Side chains at a nanobody interface with an Anaerostipes hadrus protein

The starting design is a nanobody modelled against a cyclic nucleotide-binding domain-containing protein from Anaerostipes hadrus, or possibly one domain of it. All structures and effects here come from computational prediction, and real binding may differ.

Target sequence: MEGFENINISEHCKQRYVERMKDITDRQELRRYIVLYEQDIIQNIRKMLQFGEIIYTGKNFEAKDNKIIHIILNGAWLVFVGKDSQTAITMYKIDLGLDEDFNKDYIQKFLEKLKGIDQEYQEQEEDIRNSVLEMDQEMEECDEKIEEHQKLIRDYENRKAGIKESKRSLDVYLNEIDLKRRDIISRLICKKAM

Starting nanobody: QVQLQESGGGSVQAGGSLTLSCAASGYTENIEVMGWFRQAPGKENEGVAAIFIFFDATTYADSVKGRFTISRDNAKDTVYLRMNSLKPEDTAIYYCASVTRLPGLPGFQTYWGQGTQVTVSS

Predicted starting complex, target first:
Amino acid sequence: MEGFENINISEHCKQRYVERMKDITDRQELRRYIVLYEQDIIQNIRKMLQFGEIIYTGKNFEAKDNKIIHIILNGAWLVFVGKDSQTAITMYKIDLGLDEDFNKDYIQKFLEKLKGIDQEYQEQEEDIRNSVLEMDQEMEECDEKIEEHQKLIRDYENRKAGIKESKRSLDVYLNEIDLKRRDIISRLICKKAM
Amino acid sequence: QVQLQESGGGSVQAGGSLTLSCAASGYTENIEVMGWFRQAPGKENEGVAAIFIFFDATTYADSVKGRFTISRDNAKDTVYLRMNSLKPEDTAIYYCASVTRLPGLPGFQTYWGQGTQVTVSS
């Protein structure tokens, strides 16, 4: 498995390795063991990653961040690796407290179920991606039609405004003629003959 | 905690049949596995049969395949081991086991029954 030969091993992961694989839970003894055998611990975890199988890549569902992790299975061991940090974060043993054969059967059933779900996910992801592309395309076509109709609306609004101005001009002209009529009548009314 | 109560053990002639039962009580909501184990005098504990509850799948030791059947009563937290075509080699104390994932605790918690004797005479 490429990319794990030089992976960083966190202090937490070293502690879990010693605690769970070496069964050392006393805090002083655990620290002393790490100090004495740090390079062995690092190399062993790196080998577990190198010869393991990635069974999950995705968001860290145990943390509320967007960081991507790999989960690597080696035998009954799970090792969690931060993708961007390139660091082994923690490790767990899948241990039912049963005999070794039943523990192996449990892990195998887990892997079979996971593989089926992964296949379905990949099939659905591709189909959904294609559907979303078609949806995006249709949305773009709608945007274009909306723009066309908005242009038409603006054109009719402009036409109405022009007609309104023309009507006002005609009203002004007619009023000018009417003022001339009224002026002549006013001159007639103000005659002195009388 | 989970408490396990076995029953159904006893003595039988070779070729005979017995059915063991195991009732689980207490905190049973997150049981992942229920199974049967046995220990003959002077020998190590060995797995006989188990049900992986999430997967609704069973597994058996090679020595009992085709002769033993494990089943579960979904309405009761009880598993059964139907043992047919019994052999003297099947003589052992049979233990029920459950594997539970408890909220907030790391890993699995394994609980064992007290055991029930099965004796198969030739």

Residues are numbered sequentially along each chain, without an antibody numbering scheme. The nanobody sits across a target loop, Asp95 to Asp99, and the helix that follows. Its CDR2 lies along the helix, from target Phe102 to Lys113, while CDR3 covers target Leu96, Gly97 and Leu98. Val33 of CDR1 bridges target Leu96 and Tyr106, and framework residues Phe37 and Gly47 meet target Asp99. Each round makes substitutions in the parent, the best nanobody so far, and is compared with it.

Round 1. In CDR1, Glu32 grazes target Tyr106, and in CDR3, Val99 rests on target Leu96 and Leu98. With mutant p.Glu32Phe + p.Val99Met, predicted binding is greatly diminished. No reliable binding geometry emerges. Both new side chains are larger and may crowd the interface, but their effects cannot be separated.

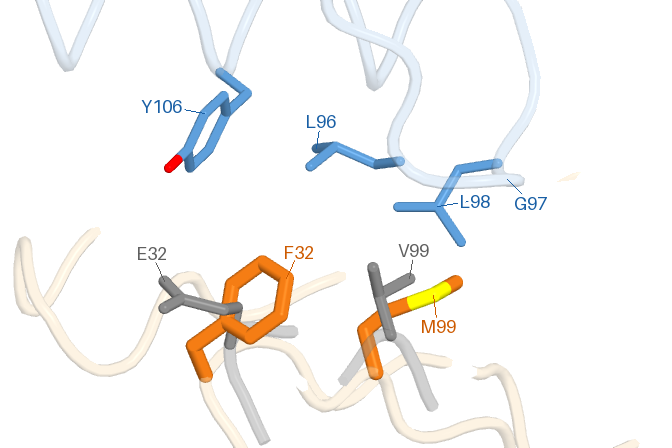
Substitutions p.Glu32Phe + p.Val99Met near target Leu96, Leu98 and Tyr106, with old side chains gray, new ones orange and target residues blue. Dashes in these pictures mark polar contacts in a single prediction; the discussion ignores those that don't recur across predictions.

Round 2. Next comes p.Ala57Ser + p.Leu102Pro. Ala57 of CDR2 touches target Lys109, while Leu102 of CDR3 has no lasting target contact. Predicted binding holds about level, and the parent stays. Ser57 only brushes Lys109 and Pro102 remains unengaged, so little appears to change at the interface.

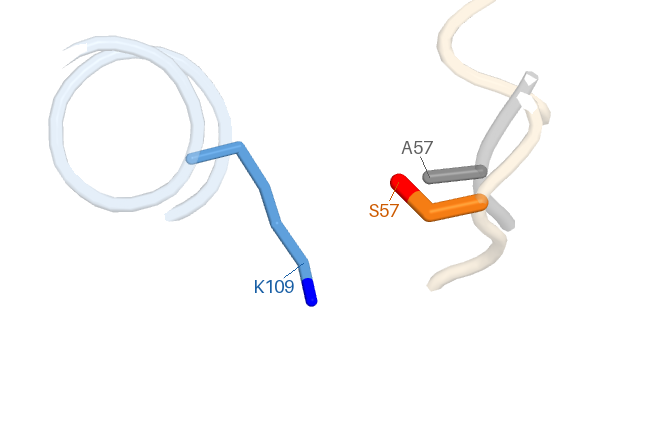
Substitution p.Ala57Ser beside target Lys109.

Round 3. In CDR2, Phe52 lies against target Asp105, Tyr106 and Lys109, and Phe55 against target Tyr106, Lys109, Phe110 and Lys113. The computed effect of p.Phe52Leu + p.Phe55Thr on binding is strongly detrimental. The complex cannot be modelled with confidence. Smaller side chains probably cover less of the helix's aromatic rings and lysine stems, which are largely nonpolar.

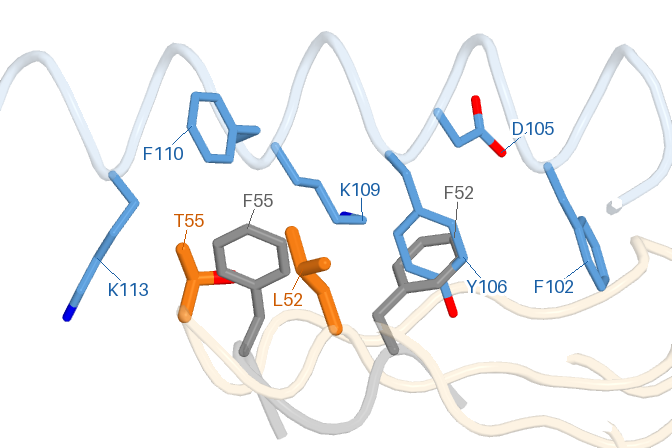
Substitutions p.Phe52Leu + p.Phe55Thr facing target Asp105, Tyr106, Lys109 and Phe110.

Round 4. The same two helix-facing rings are replaced in mutant p.Phe52Gly + p.Phe55Ala. Predicted binding falls steeply, and the nanobody's placement is uncertain. Glycine and alanine offer almost no side-chain surface, so much of the hydrophobic contact is presumably lost.

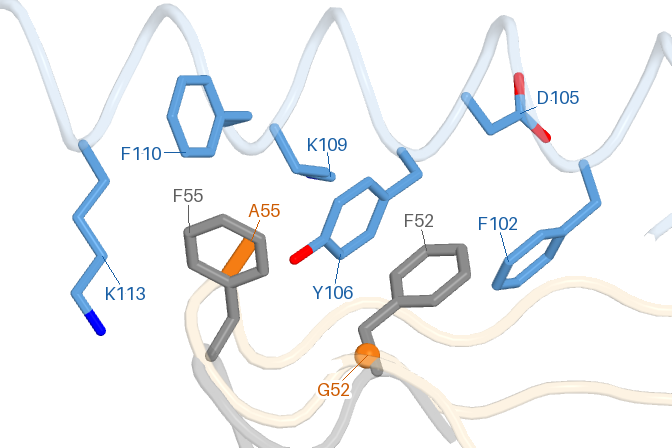
Substitutions p.Phe52Gly + p.Phe55Ala facing target Tyr106, Lys109 and Phe110.

Round 5. Consider p.Ala57Gly + p.Thr110Ile. Ala57 meets target Lys109, while Thr110 of CDR3 touches target Gly97 and hydrogen-bonds to the backbone of target Leu96. Predicted binding worsens. Ile110 keeps the Gly97 contact but loses the hydrogen bond, Gly57 scarcely reaches Lys109, and binder Phe37 loses target Asp99. Removing threonine's hydroxyl is a plausible cause, though glycine may contribute.

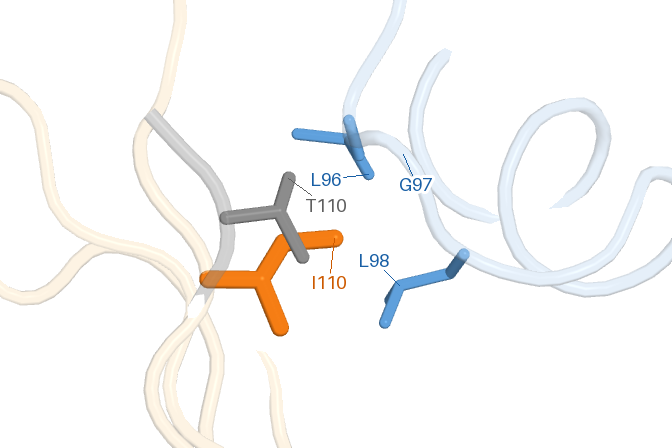
Substitution p.Thr110Ile beside target Leu96, Gly97 and Leu98.

Round 6. Binder Phe55 sits on the helix, and Phe108 of CDR3 contacts target Leu96 and Tyr106. The effect of p.Phe55Trp + p.Phe108Ile is predicted to be very unfavorable. No dependable model results. Tryptophan may be too bulky at 55, or isoleucine may be a poor stand-in for the flat ring at 108.

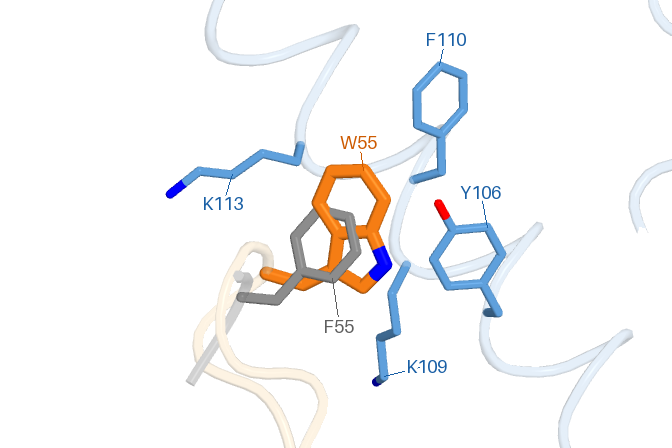
Substitution p.Phe55Trp near target Tyr106, Lys109, Phe110 and Lys113.

Round 7. Mutant p.Phe55Tyr + p.Phe108Leu alters the same contacts with the helix and target Leu96. Expected binding is greatly diminished, again without a trustworthy geometry. Tyrosine's hydroxyl may suit the nonpolar patch poorly, but this round and the previous one both remove Phe108, which could explain both results.

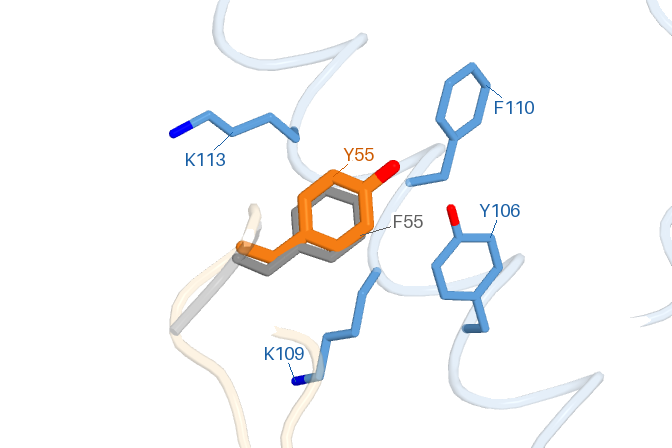
Substitution p.Phe55Tyr near target Tyr106, Lys109, Phe110 and Lys113.

Round 8. The pair p.Phe54Val + p.Ala97Asn changes two marginal contacts: Phe54 of CDR2 skims target Lys113, and Ala97 at the base of CDR3 skims target Leu98. Predicted binding worsens, and the arrangement of the complex is unclear. Such light contacts do not explain the loss, although a larger, polar residue at 97 might disturb the nanobody itself.

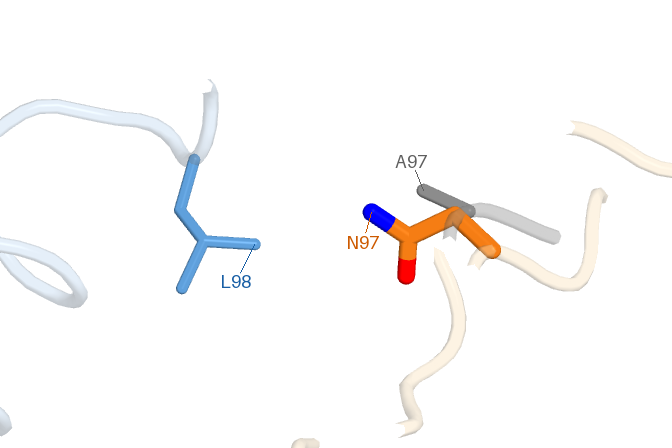
Substitution p.Ala97Asn near target Leu98.

Round 9. In CDR3, Val99 contacts target Leu96 and Leu98, while Gly104 has no persistent partner. The modelled effect of p.Val99Ala + p.Gly104His on binding is favorable, and this design becomes the parent. Ala99 keeps only Leu96, and His104 stays unengaged. However, binder Val33 and Thr110 now reach target Leu98, and binder Glu32 hydrogen-bonds to target Tyr106. A smaller residue at 99 may let its neighbors settle closer, though His104 could also reshape the loop.

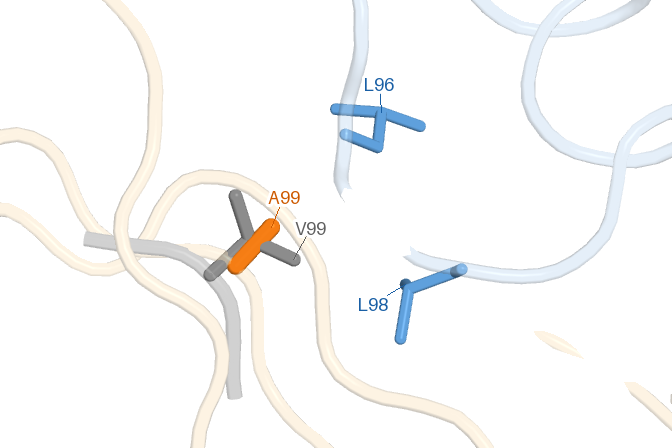
Substitution p.Val99Ala beside target Leu96 and Leu98.

Round 10. Ala50 of CDR2 lies against target Phe102, and binder Ala97 is just within reach of target Leu98. With mutant p.Ala50Thr + p.Ala97Val, predicted binding drops sharply. The model finds no convincing placement. Both substitutions add branched side chains where there may be room only for a methyl group.

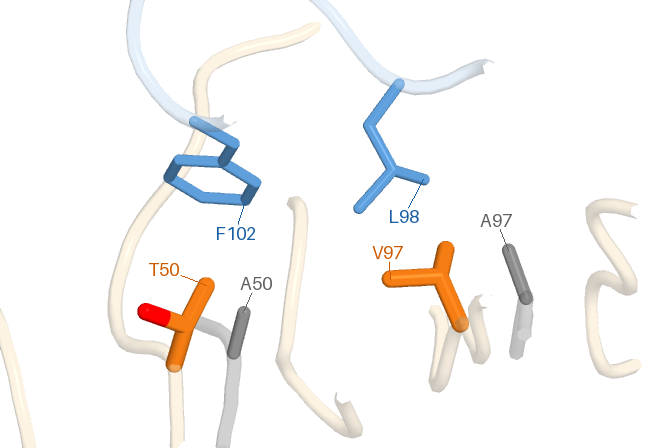
Substitutions p.Ala50Thr + p.Ala97Val near target Leu98 and Phe102.

Round 11. We turn to p.Phe54Tyr + p.Pro103Arg, in CDR2 and CDR3, where neither residue contacts the target consistently in this parent. Predicted binding improves, and both substitutions are carried forward. Neither new side chain finds a stable partner. Elsewhere, binder Glu32 settles against target Tyr106, binder Pro106 reaches target Tyr92 on a strand, and binder Phe108 meets target Asp95, while binder Thr110 loses its hydrogen bond to target Leu96. The gain seems indirect, perhaps through a change in loop shape.

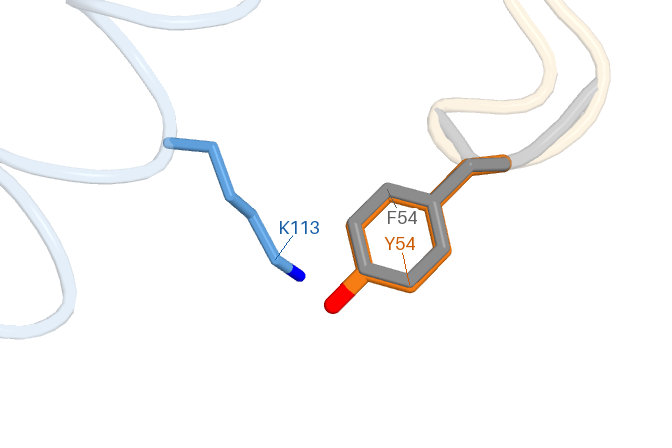
Substitution p.Phe54Tyr near target Lys113.

Round 12. Binder Phe55 spans target Tyr106, Lys109, Phe110 and Lys113, and binder Ala57 touches Lys109. The effect of p.Phe55Leu + p.Ala57Tyr on predicted binding is favorable, making this the new parent. Leu55 keeps all those partners, and Tyr57 lies against Lys109. Binder Tyr54 now contacts target Lys113, and binder Thr110 gives up target Leu98 while hydrogen-bonding to the backbone of target Leu96 and Gly97. Leucine apparently supplies enough nonpolar surface, and tyrosine may cover the lysine stem better than alanine, but neither is tested alone.

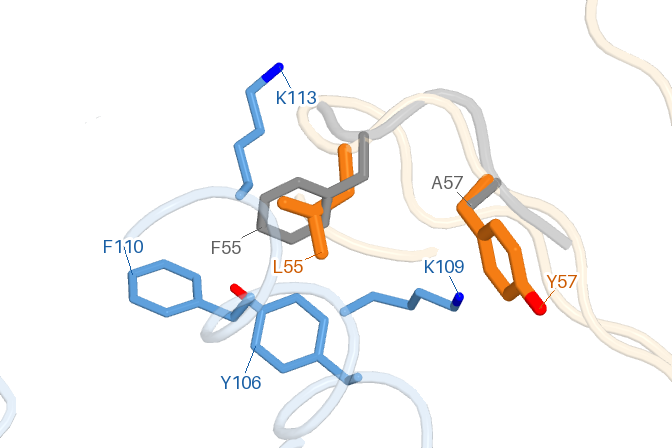
Substitutions p.Phe55Leu + p.Ala57Tyr against target Tyr106, Lys109, Phe110 and Lys113.

Round 13. Mutant p.Phe52Leu + p.Pro106Tyr replaces the ring lying on target Asp105, Tyr106 and Lys109 and the CDR3 proline touching target Tyr92. Predicted binding is diminished. The new binder Tyr106 contacts target Arg20, Tyr92 and Lys93, with a hydrogen bond to the Lys93 backbone. But Leu52 misses Asp105, binder Glu32 and Leu55 lose contacts with target Tyr106, and binder Tyr54 shifts from target Lys113 to Phe110. Gains at the edge seem not to repay a looser fit on the helix.

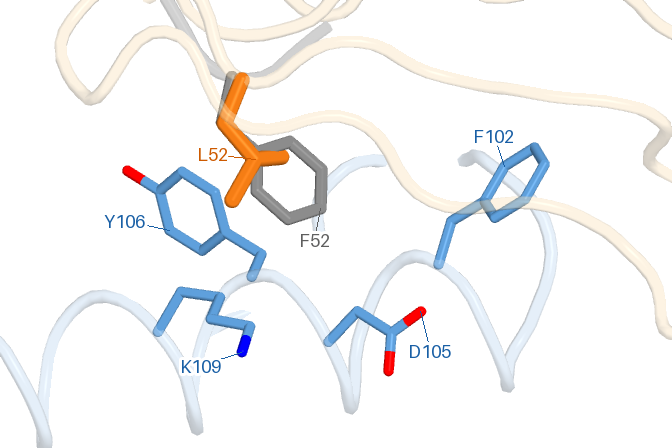
Substitution p.Phe52Leu facing target Asp105, Tyr106 and Lys109.

Round 14. Now take p.Leu55Gln + p.Tyr57Ile, where Leu55 covers the helix around target Phe110 and Tyr57 flanks target Lys109. Computed binding worsens greatly, leaving no credible geometry. Glutamine brings a polar amide to a nonpolar patch, a likely penalty, and losing the ring at 57 may add to it.

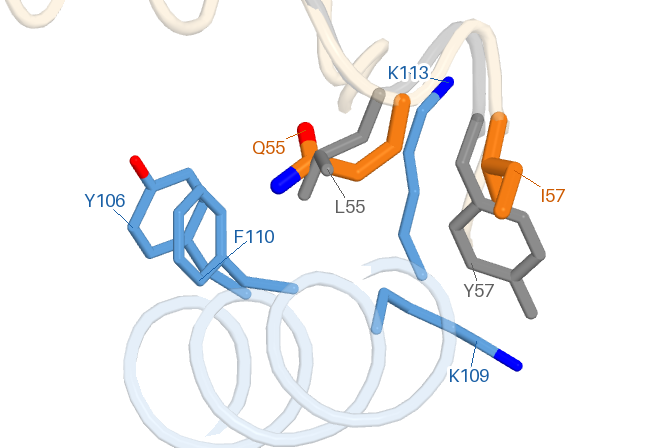
Substitutions p.Leu55Gln + p.Tyr57Ile near target Lys109, Phe110 and Lys113.

Round 15. Binder Phe52 rests on target Asp105, Tyr106 and Lys109, and binder Tyr54 on target Lys113. The predicted effect of p.Phe52Thr + p.Tyr54Trp is strongly detrimental. The docking is too uncertain to interpret. Threonine probably cannot fill the space phenylalanine leaves, and the part played by tryptophan is unknown.

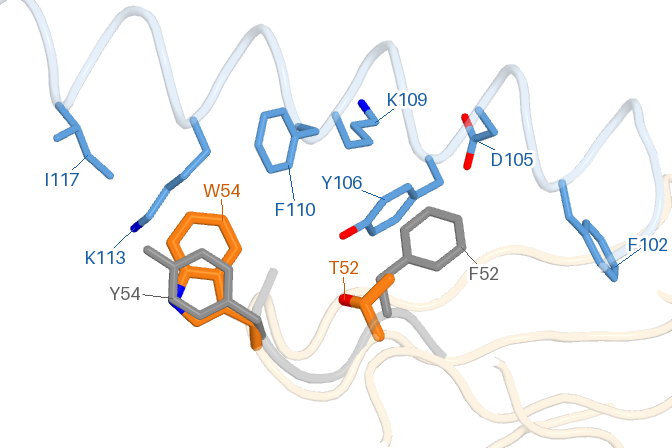
Substitutions p.Phe52Thr + p.Tyr54Trp along target Asp105, Tyr106, Lys109 and Lys113.

Round 16. Mutant p.Leu55Asn + p.Tyr57Phe revisits the residues surrounding target Lys109. Expected binding is much reduced, and no settled complex appears. Asparagine resembles leucine in size but is polar, so, as with glutamine, polarity at 55 is the likelier problem. A role for the missing hydroxyl at 57 cannot be excluded.

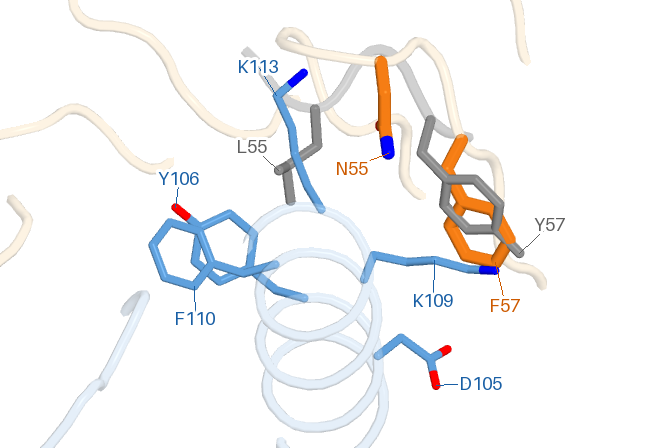
Substitutions p.Leu55Asn + p.Tyr57Phe near target Tyr106, Lys109 and Phe110.

Round 17. In p.Phe52Glu + p.Ser98Asp, the residues replaced are the ring over target Asp105, Tyr106 and Lys109 and a CDR3 serine that grazes target Leu98. Predicted binding worsens severely, with no reliable placement. Although Lys109 offers a positive charge, glutamate also comes near the acidic Asp105 and removes the ring. Aspartate beside a leucine may be costly too.

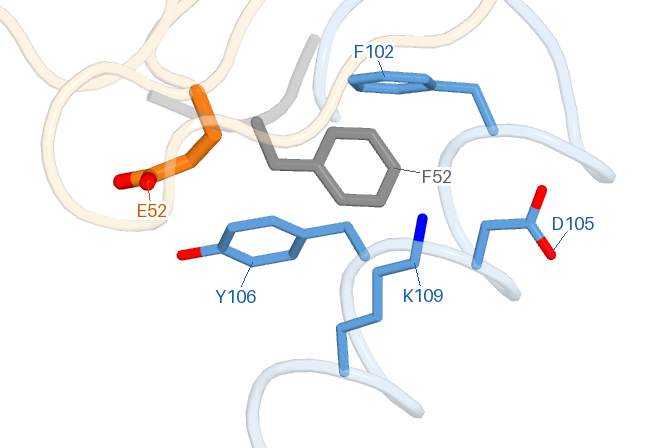
Substitution p.Phe52Glu facing target Asp105, Tyr106 and Lys109.

Round 18. Binder Ala99 touches target Leu96, while binder His104 has no regular contact. The modelled effect of p.Ala99Val + p.His104Arg on binding is detrimental. Val99 regains target Leu98, and Arg104 remains unengaged. Meanwhile, binder Val33 loses target Leu96, binder Glu32 no longer rests against target Tyr106, and binder Thr110 loses its hydrogen bond to target Gly97. This fits the idea that bulk at 99 holds neighbors away, though position 104 again changes alongside it.

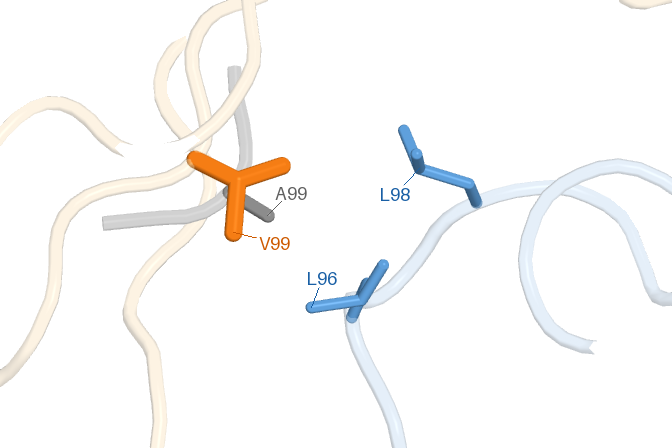
Substitution p.Ala99Val beside target Leu96 and Leu98.

The best design overall is that of round 12, carrying p.Phe54Tyr + p.Phe55Leu + p.Ala57Tyr + p.Val99Ala + p.Pro103Arg + p.Gly104His. Its predicted binding is far better than the starting design's, with moderate confidence in the modelled interface.

Final nanobody: QVQLQESGGGSVQAGGSLTLSCAASGYTENIEVMGWFRQAPGKENEGVAAIFIYLDYTTYADSVKGRFTISRDNAKDTVYLRMNSLKPEDTAIYYCASATRLRHLPGFQTYWGQGTQVTVSS

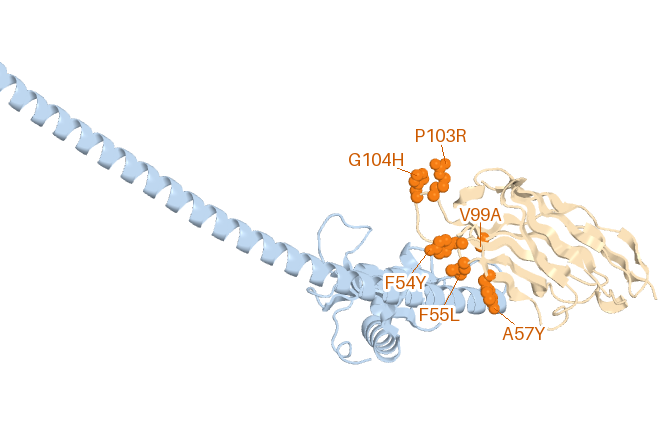
The final complex, with the target pale blue, the binder pale orange and side chains that differ from the start as orange spheres.

What does this target want? Since substitutions came in pairs, preferences at single positions remain inferences. Against the target helix, the predictions favor phenylalanine at binder position 52, a hydrophobic residue such as leucine at 55, and tyrosines at 54 and 57 beside target Lys113 and Lys109. They favor keeping binder Ala50 small against target Phe102, and the better designs retain hydrogen bonds from binder Glu32 to target Tyr106 and from binder Thr59 to target Asp105.

Against the target loop, the predictions favor alanine at binder positions 97 and 99, Phe108 over target Leu96, and Thr110 for hydrogen bonds to the backbone. Binder Val33, Phe37 and Gly47 complete this contact throughout the improved designs. They argue against shrinking or charging position 52, placing polar groups at 55, and adding bulk at 50, 97 or 99.